# Side-chain swaps in an antibody against a Ribonuclease 3 domain

An arginine projects from a helix of the double-stranded RNA-binding domain (DRBM) of *Aromatoleum aromaticum* Ribonuclease 3, and the antibody Fv examined here starts with aspartates gathered around it. All structures are models, and every statement about binding is a prediction from the computed interface, not a measurement.

Target sequence: DPKTALQELLQGRKLPLPTYVMAKVHGEAHAQEFEVVCEVNALNLRTTGRGTNRRAAEQQAAELALAQLRK

Starting Fv: VH: QVQLQQSGAELVRPGTSVKVSCKASGYTFTDHDIQWIKQRPGQGLEWIGVIDPKNGDTDYNANFKGKATLTADKSSSIVYMQLSSLTSDDSAVYFCARQGGGDKLYLDYWGQGTTLTVSS VL: DVVMTQTPLSLPVSLGDQASISCSSSQSLFQENLGNRLHWYLQKPGQSPKLLIYKASNRASGVPDRFSGSGSGTYFTLKISRVEAEDLGVYFCSQLLIMPGTFGGGTKLEIK

Predicted complex (target, then binder):
């Protein structure tokens, strides 16, 4: 789970936990796309995820943040 | 008429688990997320987590990971919250609340609350 | 986490007075595609909270027009033009725009 992994990484570095900001909801009720921004403010890191619900978009945003932090 | 009916008050011992129910009626159960909120006397309201009853997806406040587990039963239109390893800090009133659909981002209907007392 | 700070914590009034409650947030609650996502709830004695104002300034169904909300970004105000006995209780501001969701500490509106 990318959100849990990101949380554990930041806790291991003794940094504040990430926040997830809803940015957009597109489309009709049965075919919506959600856009969420994951913010790690202590590191000036922001990633954007998309999904068919808020939690899926958050997971993608967290996965992208992890990818940047592991480089 | 949208209604969230919660199970009754619980008096339990430390170290045990409890399962609180929240039965939804008056709307399409799978169209709205259900949020759970904790209220201790004098300490305000604290976000526990959310469940999407359509697919069972959950998310939790970091403070409640490992403490709370949310599940949903679509056939009965009930959301459950299980609290484990109870301590006196878990004594509180617990609310379930329905989130408005889409980008609404507010809690339009609340259950009546379930009082949990953990007697040490 | 977004810190929500309400003032005052206790607001004693006489019936018929105007009341004003403030809520500030440690991060902006404005999103260019969604607007201001600050909400107010009223918890009357012995009851669960009920939605009062959503998206800063919109009254929920059944809420009298003596209630009004305003503000943007990091500062929001709830006003009651003439307080009635049924308005007594604890008012909470809240947000779910920035997860995890958070609530203000509450403002108790009570009779002097």
């Amino acid at each position: 789970d990318p959100k849990t992994a990101l949380q554990e990484l930041l806790q291991g570095r003794k940094l504040p936990l990430p926040t997830y900001v809803m940015a957009k909801v597109h489309g009709e009720a049965h075919a919506q796309e959600f856009e969420v921004v994951c913010e790690v403010n202590a590191l000036n890191l922001r990633t954007t995820g998309r999904g068919t619900n808020r939690r899926a978009a958050e997971q993608q945003a967290a996965e992208l943040a992890l990818a940047q932090l592991r480089k | 008429q949208v209604q969230l009916q919660q199970s009754g008050a619980e008096l339990v011992r430390p170290g045990t688990s409890v399962k609180v129910s929240c039965k939804a009626s008056g709307y399409t159960f799978t169209d709205h997320d259900i949020q759970w909120i904790k209220q201790r006397p004098g300490q305000g309201l604290e976000w526990i987590g959310v469940i999407d009853p359509k697919n069972g997806d959950t998310d939790y406040n970091a403070n409640f990971k490992g403490k709370a587990t949310l599940t949903a039963d679509k056939s009965s239109s009930i959301v459950y919250m299980q609290l484990s390893s109870l301590t006196s800090d878990d004594s509180a009133v617990y609310f379930c609340a329905r989130q408005g659909g889409g980008d609404k981002l507010y809690l339009d209907y609340w259950g009546q609350g379930t009082t949990l007392t953990v007697s040490s | 986490d977004v810190v929500m700070t309400q003032t005052p914590l206790s607001l004693p009034v006489s019936l018929g007075d105007q009341a004003s409650i403030s809520c500030s947030s440690s991060q902006s609650l404005f999103q260019e595609n969604l607007g201001n996502r600050l909400h107010w709830y009223l918890q009357k004695p012995g009851q669960s909270p009920k939605l009062l104002i959503y998206k800063a300034s919109n009254r929920a169904s059944g809420v009298p027009d003596r209630f009004s909300g305003s503000g943007s970004g990091t500062y929001f105000t709830l006003k009651i033009s003439r307080v009635e006995a049924e308005d007594l209780g604890v008012y909470f501001c809240s947000q779910l725009l920035i997860m995890p969701g958070t609530f203000g500490g509450g403002t108790k509106l009570e009779i002097k």

Numbering runs sequentially along each chain, and antibody residues are labelled heavy or light. The arginine is target R55, which forms salt bridges with heavy D33 and D52. Nearby, light CDR-L3 makes backbone hydrogen bonds with target Y20 and M22, at the edge of a strand. Each candidate is built on, and compared with, the baseline: the best design up to that point.

## The heavy loops and the strand edge

Heavy G102->I is predicted to impair binding severely. The CDR-H3 glycine only grazes target M22, Q32 and F34, and with isoleucine the complex cannot be modelled reliably. A branched side chain may not fit here, or the loop may need glycine's flexibility.

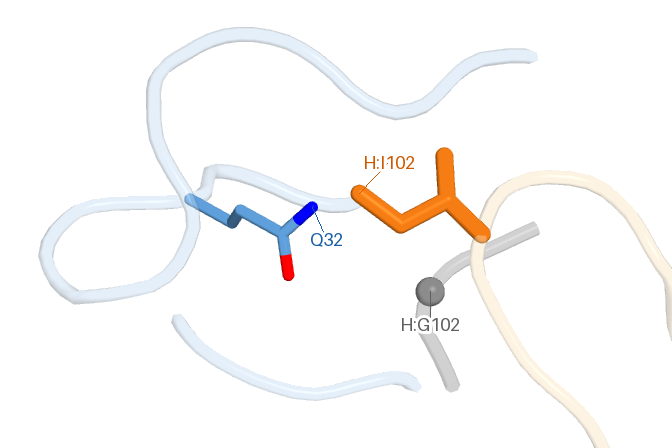
Heavy G102->I overlaid on the baseline pose near target Q32, with the old side chain in gray, the new one in orange and target residues in blue. Throughout, dashed lines are the polar contacts of just the one model drawn; the discussion ignores those that don't recur across predictions.

Heavy D57->G gives a poorer predicted binder. Both residues merely brush target R55 from CDR-H2, and heavy D52 gains a hydrogen bond to target N53. The contacts do not explain the decline, though glycine may loosen the loop.

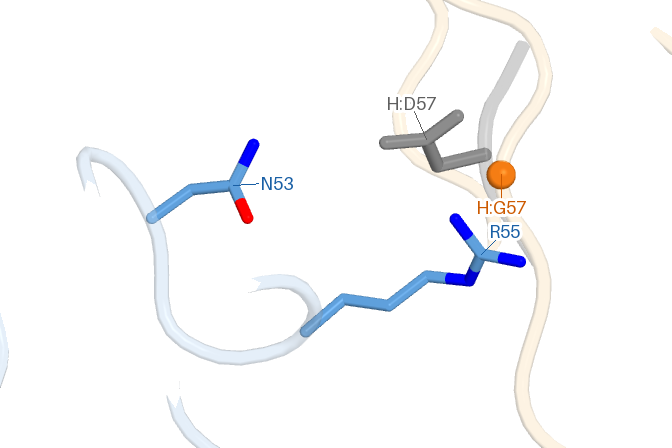
Heavy D57->G beside target N53 and R55.

With heavy N55->Q / light N33->Y / light M99->W, the modelled interface deteriorates sharply. In the baseline, heavy N55 skims target N53 and light N33 rests against target K24, while light M99 leans on target R54 and pairs its backbone with target Y20. No dependable pose emerges. All three replacements are larger, so crowding is plausible, but no single swap can be blamed.

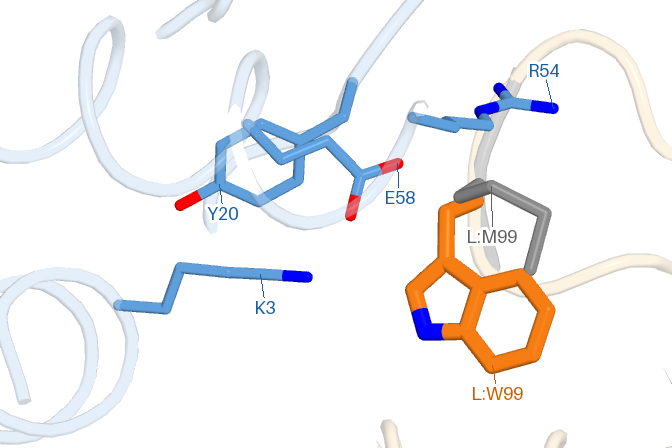
Light M99->W superimposed on the baseline pose, with target K3, Y20, R54 and E58.

Heavy D57->M leaves predicted binding about the same. Methionine lies along target R55, A56 and Q59, and heavy V50 also meets R55, but light L97 loses its packing against target M22. Since methionine is tolerated and glycine is not, having a side chain here may matter more than its charge.

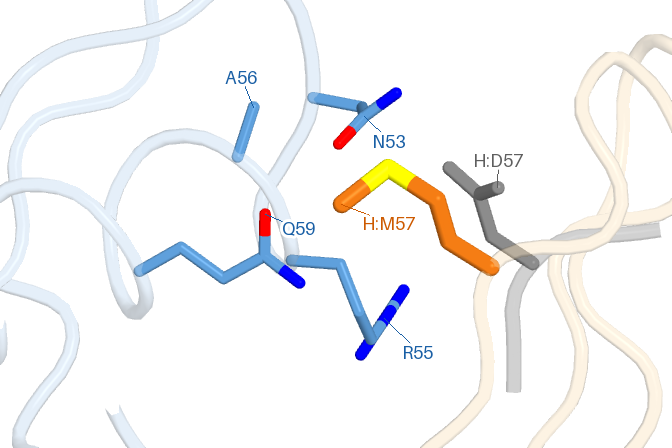
Heavy D57->M with target N53, R55, A56 and Q59.

Heavy L105->I is expected to have little effect on affinity. Isoleucine keeps leucine's contact with target M22 and reaches target F34, while the heavy G102 backbone gains a hydrogen bond to target Q32. Either aliphatic shape appears to suit this hydrophobic patch.

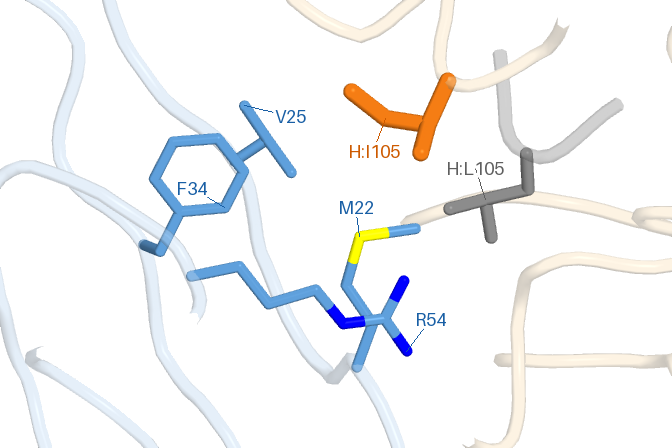
Heavy L105->I among target M22, V25, F34 and R54.

## The rim and CDR-L3

For heavy D31->S / heavy Q99->E / light I98->V, the modelled interface is no better or worse. Neither heavy position touches the target consistently, before or after. Light V98 retains isoleucine's contact with target V21 but, being shorter, no longer reaches target T19.

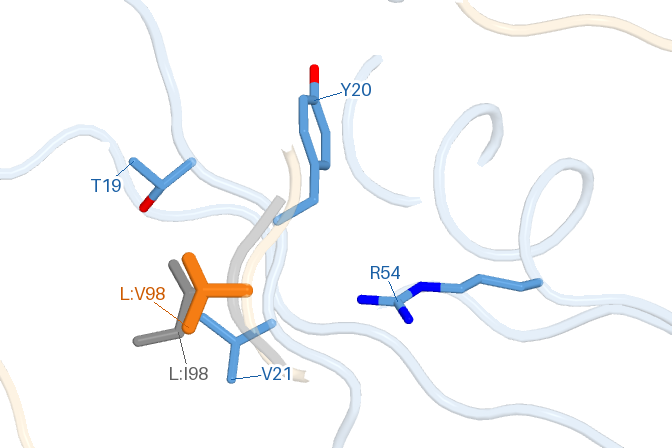
Light I98->V with target T19, Y20, V21 and R54.

Heavy Q99->E / heavy G101->K / light R37->Q is predicted to improve binding and becomes the baseline. None of these positions holds a lasting target contact in either design. Heavy D103 even lets go of target V25, and light N33 of target K24, so contacts do not account for the gain. Loop shape or charge distribution might, but the swaps cannot be credited separately.

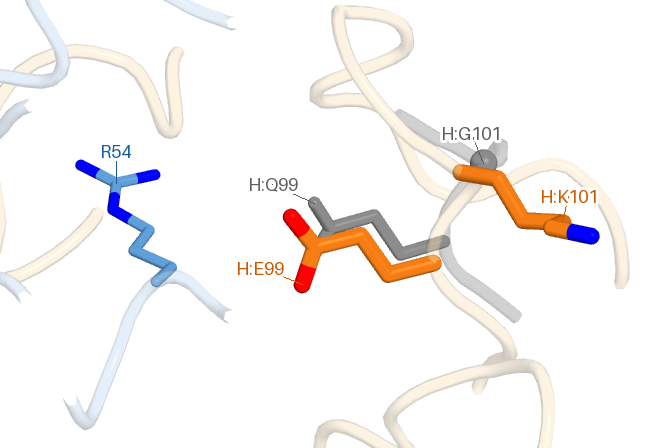
Heavy G101->K and Q99->E near target R54.

Light L96->Y is expected to reduce affinity. The backbone hydrogen bond from this position to target R54 survives. CDR-L1 gains some contacts with target A23 and K24 and loses another with A23, while heavy K65 stops packing against target Q7 and light I98 leaves target T19.

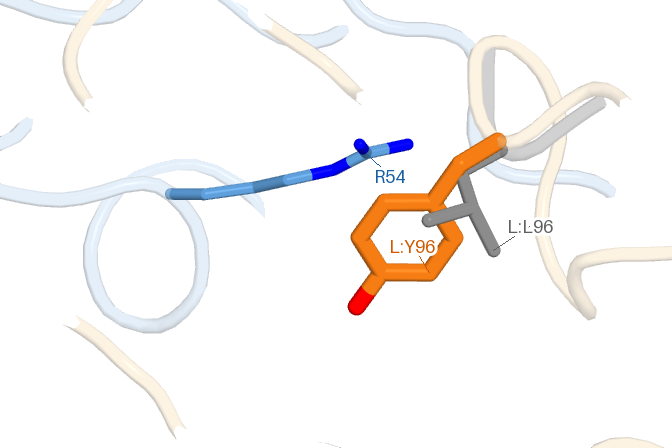
Light L96->Y beside target R54.

Light L96->N likewise yields a poorer predicted binder. The bond to target R54 again persists, and the same packing against target Q7 and T19 disappears. Because an aromatic and a small polar residue have similar effects, leucine may help shape CDR-L3 so that other contacts line up.

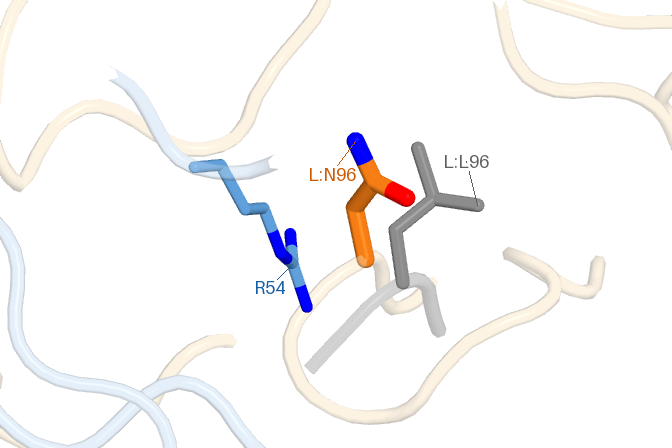
Light L96->N beside target R54.

Heavy E99->D / light L34->N / light L96->G is predicted to impair binding greatly. In the baseline, heavy E99 has no regular target partner, light L34 covers target M22, and the light L96 backbone bonds to target R54. The candidate's placement is uncertain. Removing both leucines could weaken hydrophobic packing and loop support together, although their effects are not separable.

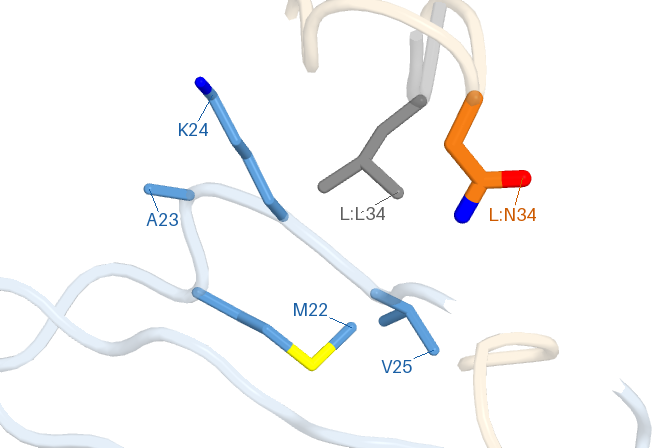
Light L34->N with target M22, A23, K24 and V25.

Light I98->L makes the modelled interface deteriorate. Isoleucine sits against target T19 and V21, whereas leucine meets target Y20, V21, M22, V36 and E58 in a shifted pose. Heavy E99 gains a salt bridge to target R54, but heavy K65 loses target Q7 and heavy L105 leaves target M22. Branching next to the backbone, which isoleucine shares with valine, may favor the original fit along the strand.

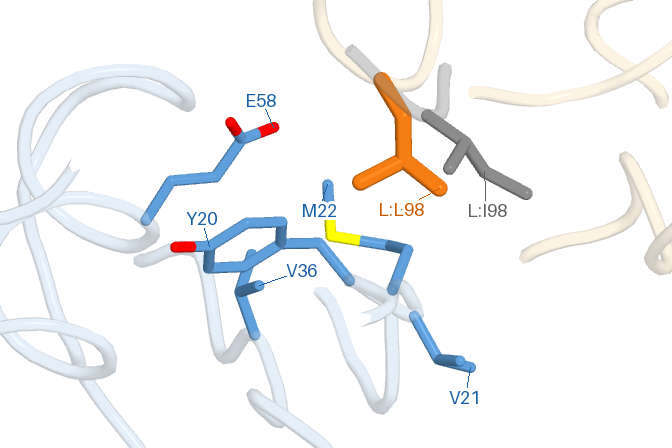
Light I98->L, with the baseline binder overlaid on the new pose, among target Y20, V21, M22, V36 and E58.

## The aspartates around target R55

Heavy D33->P is expected to enhance affinity substantially and is carried into the baseline. The CDR-H1 salt bridge to target R55 disappears, and proline scarcely reaches the arginine. Heavy D57, however, now lies against R55 and hydrogen-bonds to target N53, while heavy D52 keeps its salt bridge. Removing an acid may ease repulsion among the clustered aspartates, or proline may stiffen the loop in a useful shape.

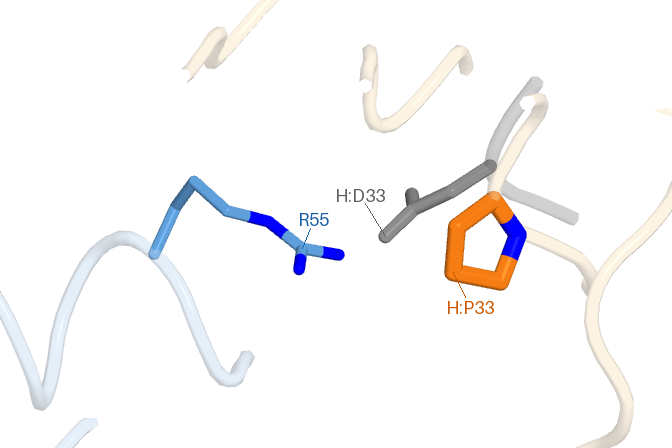
Heavy D33->P beside target R55.

Heavy T58->S / heavy D59->I / light N33->G produces a much poorer predicted binder. In the baseline, heavy T58 and light N33 make only glancing contact with target R55 and K24, respectively, whereas heavy D59 forms a salt bridge with target K3 and flanks R55. The candidate has no trustworthy pose. Loss of the acid is a likely contributor, though this combination does not isolate it.

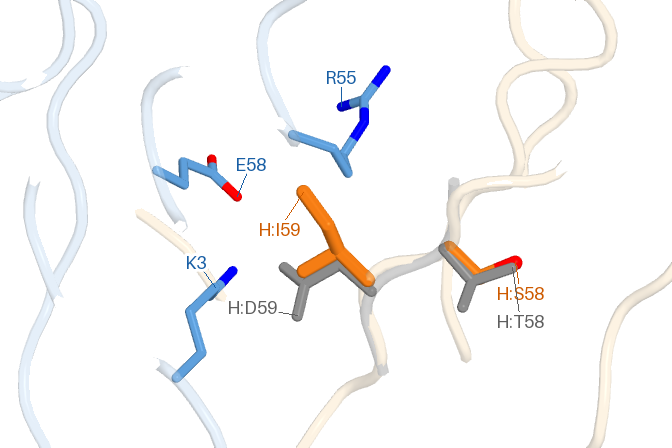
Heavy D59->I and T58->S overlaid on the baseline pose, with target K3, R55 and E58.

Heavy D52->Y is predicted to impair binding markedly. Tyrosine still touches target N53 but cannot replace the salt bridge to target R55. Heavy V50 and D59 also lose their packing against that arginine, although the heavy T58 backbone gains a hydrogen bond to it. With heavy D33 gone, D52 seems to be the charged anchor for R55.

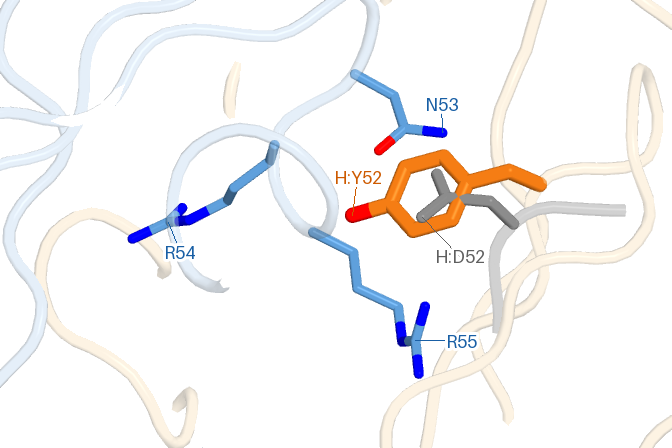
Heavy D52->Y with target N53, R54 and R55.

After heavy D59->Y, the modelled interface deteriorates steeply. The ring rests against target K3, Y20 and E58, removing a like-charge pairing with E58 but sacrificing the K3 salt bridge and the contact with target R55. Hydrogen bonds from heavy D57 to target N53 and from heavy K65 to target Q7 also vanish. A small acid apparently suits this spot despite the neighboring glutamate.

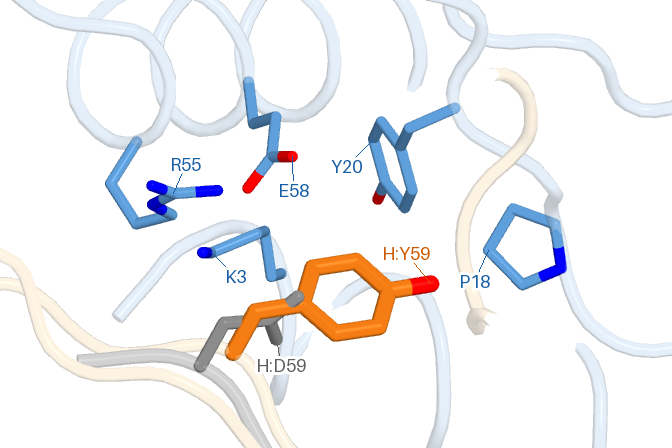
Heavy D59->Y among target K3, P18, Y20, R55 and E58.

## The surface at target M22 and R54

Heavy L105->M / light L97->Y / light M99->Q is expected to reduce affinity considerably. Heavy M105 still meets target M22. Light Y97 touches target V21 and M22 and keeps the backbone bond to target R54, but loses the backbone pairing with M22. Light Q99 preserves the pairing with target Y20 yet no longer leans on R54. A disturbed strand edge may be responsible, with each swap's share unknown.

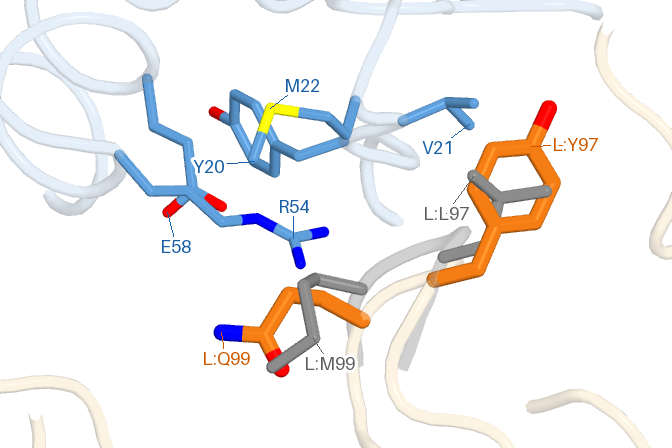
Light L97->Y and M99->Q with target Y20, V21, M22, R54 and E58.

Heavy L105->E gives a far poorer predicted binder. Glutamate keeps contact with target M22 and adds a salt bridge to target R54, while heavy D57 loses its hydrogen bond to target N53 and light I98 leaves target T19. Given that isoleucine is tolerated, the cost of burying a charge beside methionine probably outweighs the new ion pair.

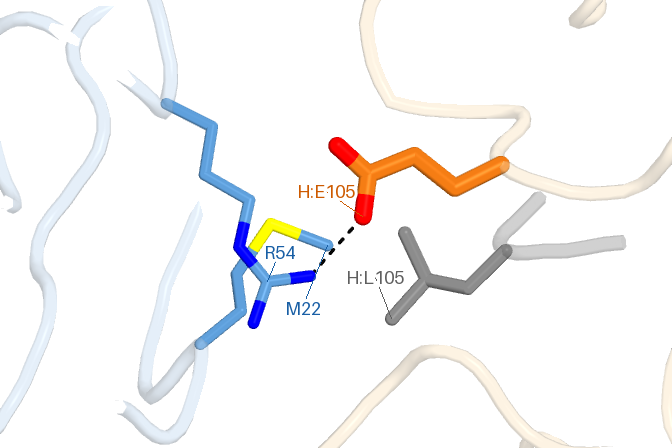
Heavy L105->E with target M22 and R54.

## The resulting interface

The best design carries heavy D33->P / heavy Q99->E / heavy G101->K / light R37->Q. It is a much better predicted binder than the starting Fv, and its interface is modelled with confidence.

Final Fv: VH: QVQLQQSGAELVRPGTSVKVSCKASGYTFTDHPIQWIKQRPGQGLEWIGVIDPKNGDTDYNANFKGKATLTADKSSSIVYMQLSSLTSDDSAVYFCAREGKGDKLYLDYWGQGTTLTVSS VL: DVVMTQTPLSLPVSLGDQASISCSSSQSLFQENLGNQLHWYLQKPGQSPKLLIYKASNRASGVPDRFSGSGSGTYFTLKISRVEAEDLGVYFCSQLLIMPGTFGGGTKLEIK

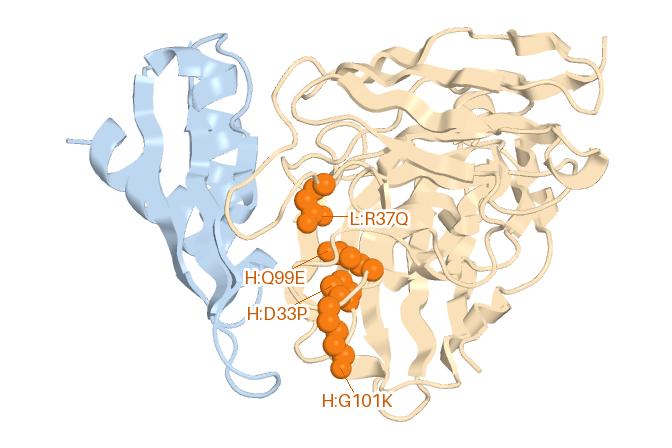
The whole final complex, with the target in pale blue, the binder in pale orange and side chains that differ from the start as orange spheres.

On the helical side, the predictions favor small acids at heavy 52 and 59, paired with target R55 and K3, and proline over another aspartate at heavy 33. Heavy V50 and D57 flank R55, D57 bonds to target N53, and framework heavy K65 engages target Q7.

Along the strand, they favor intact backbone pairing of light L97 and M99 with target M22 and Y20, leucine at light 96, and isoleucine or perhaps valine at light 98. Target M22 is best covered by aliphatic side chains, as with light L34 and leucine or isoleucine at heavy 105.

The predictions argue against tyrosine at heavy 52, heavy 59 or light 96, leucine at light 98, glycine at heavy 57, isoleucine at heavy 102 and an acid at heavy 105. On this target, an added salt bridge or extra packing does not by itself signal better predicted binding.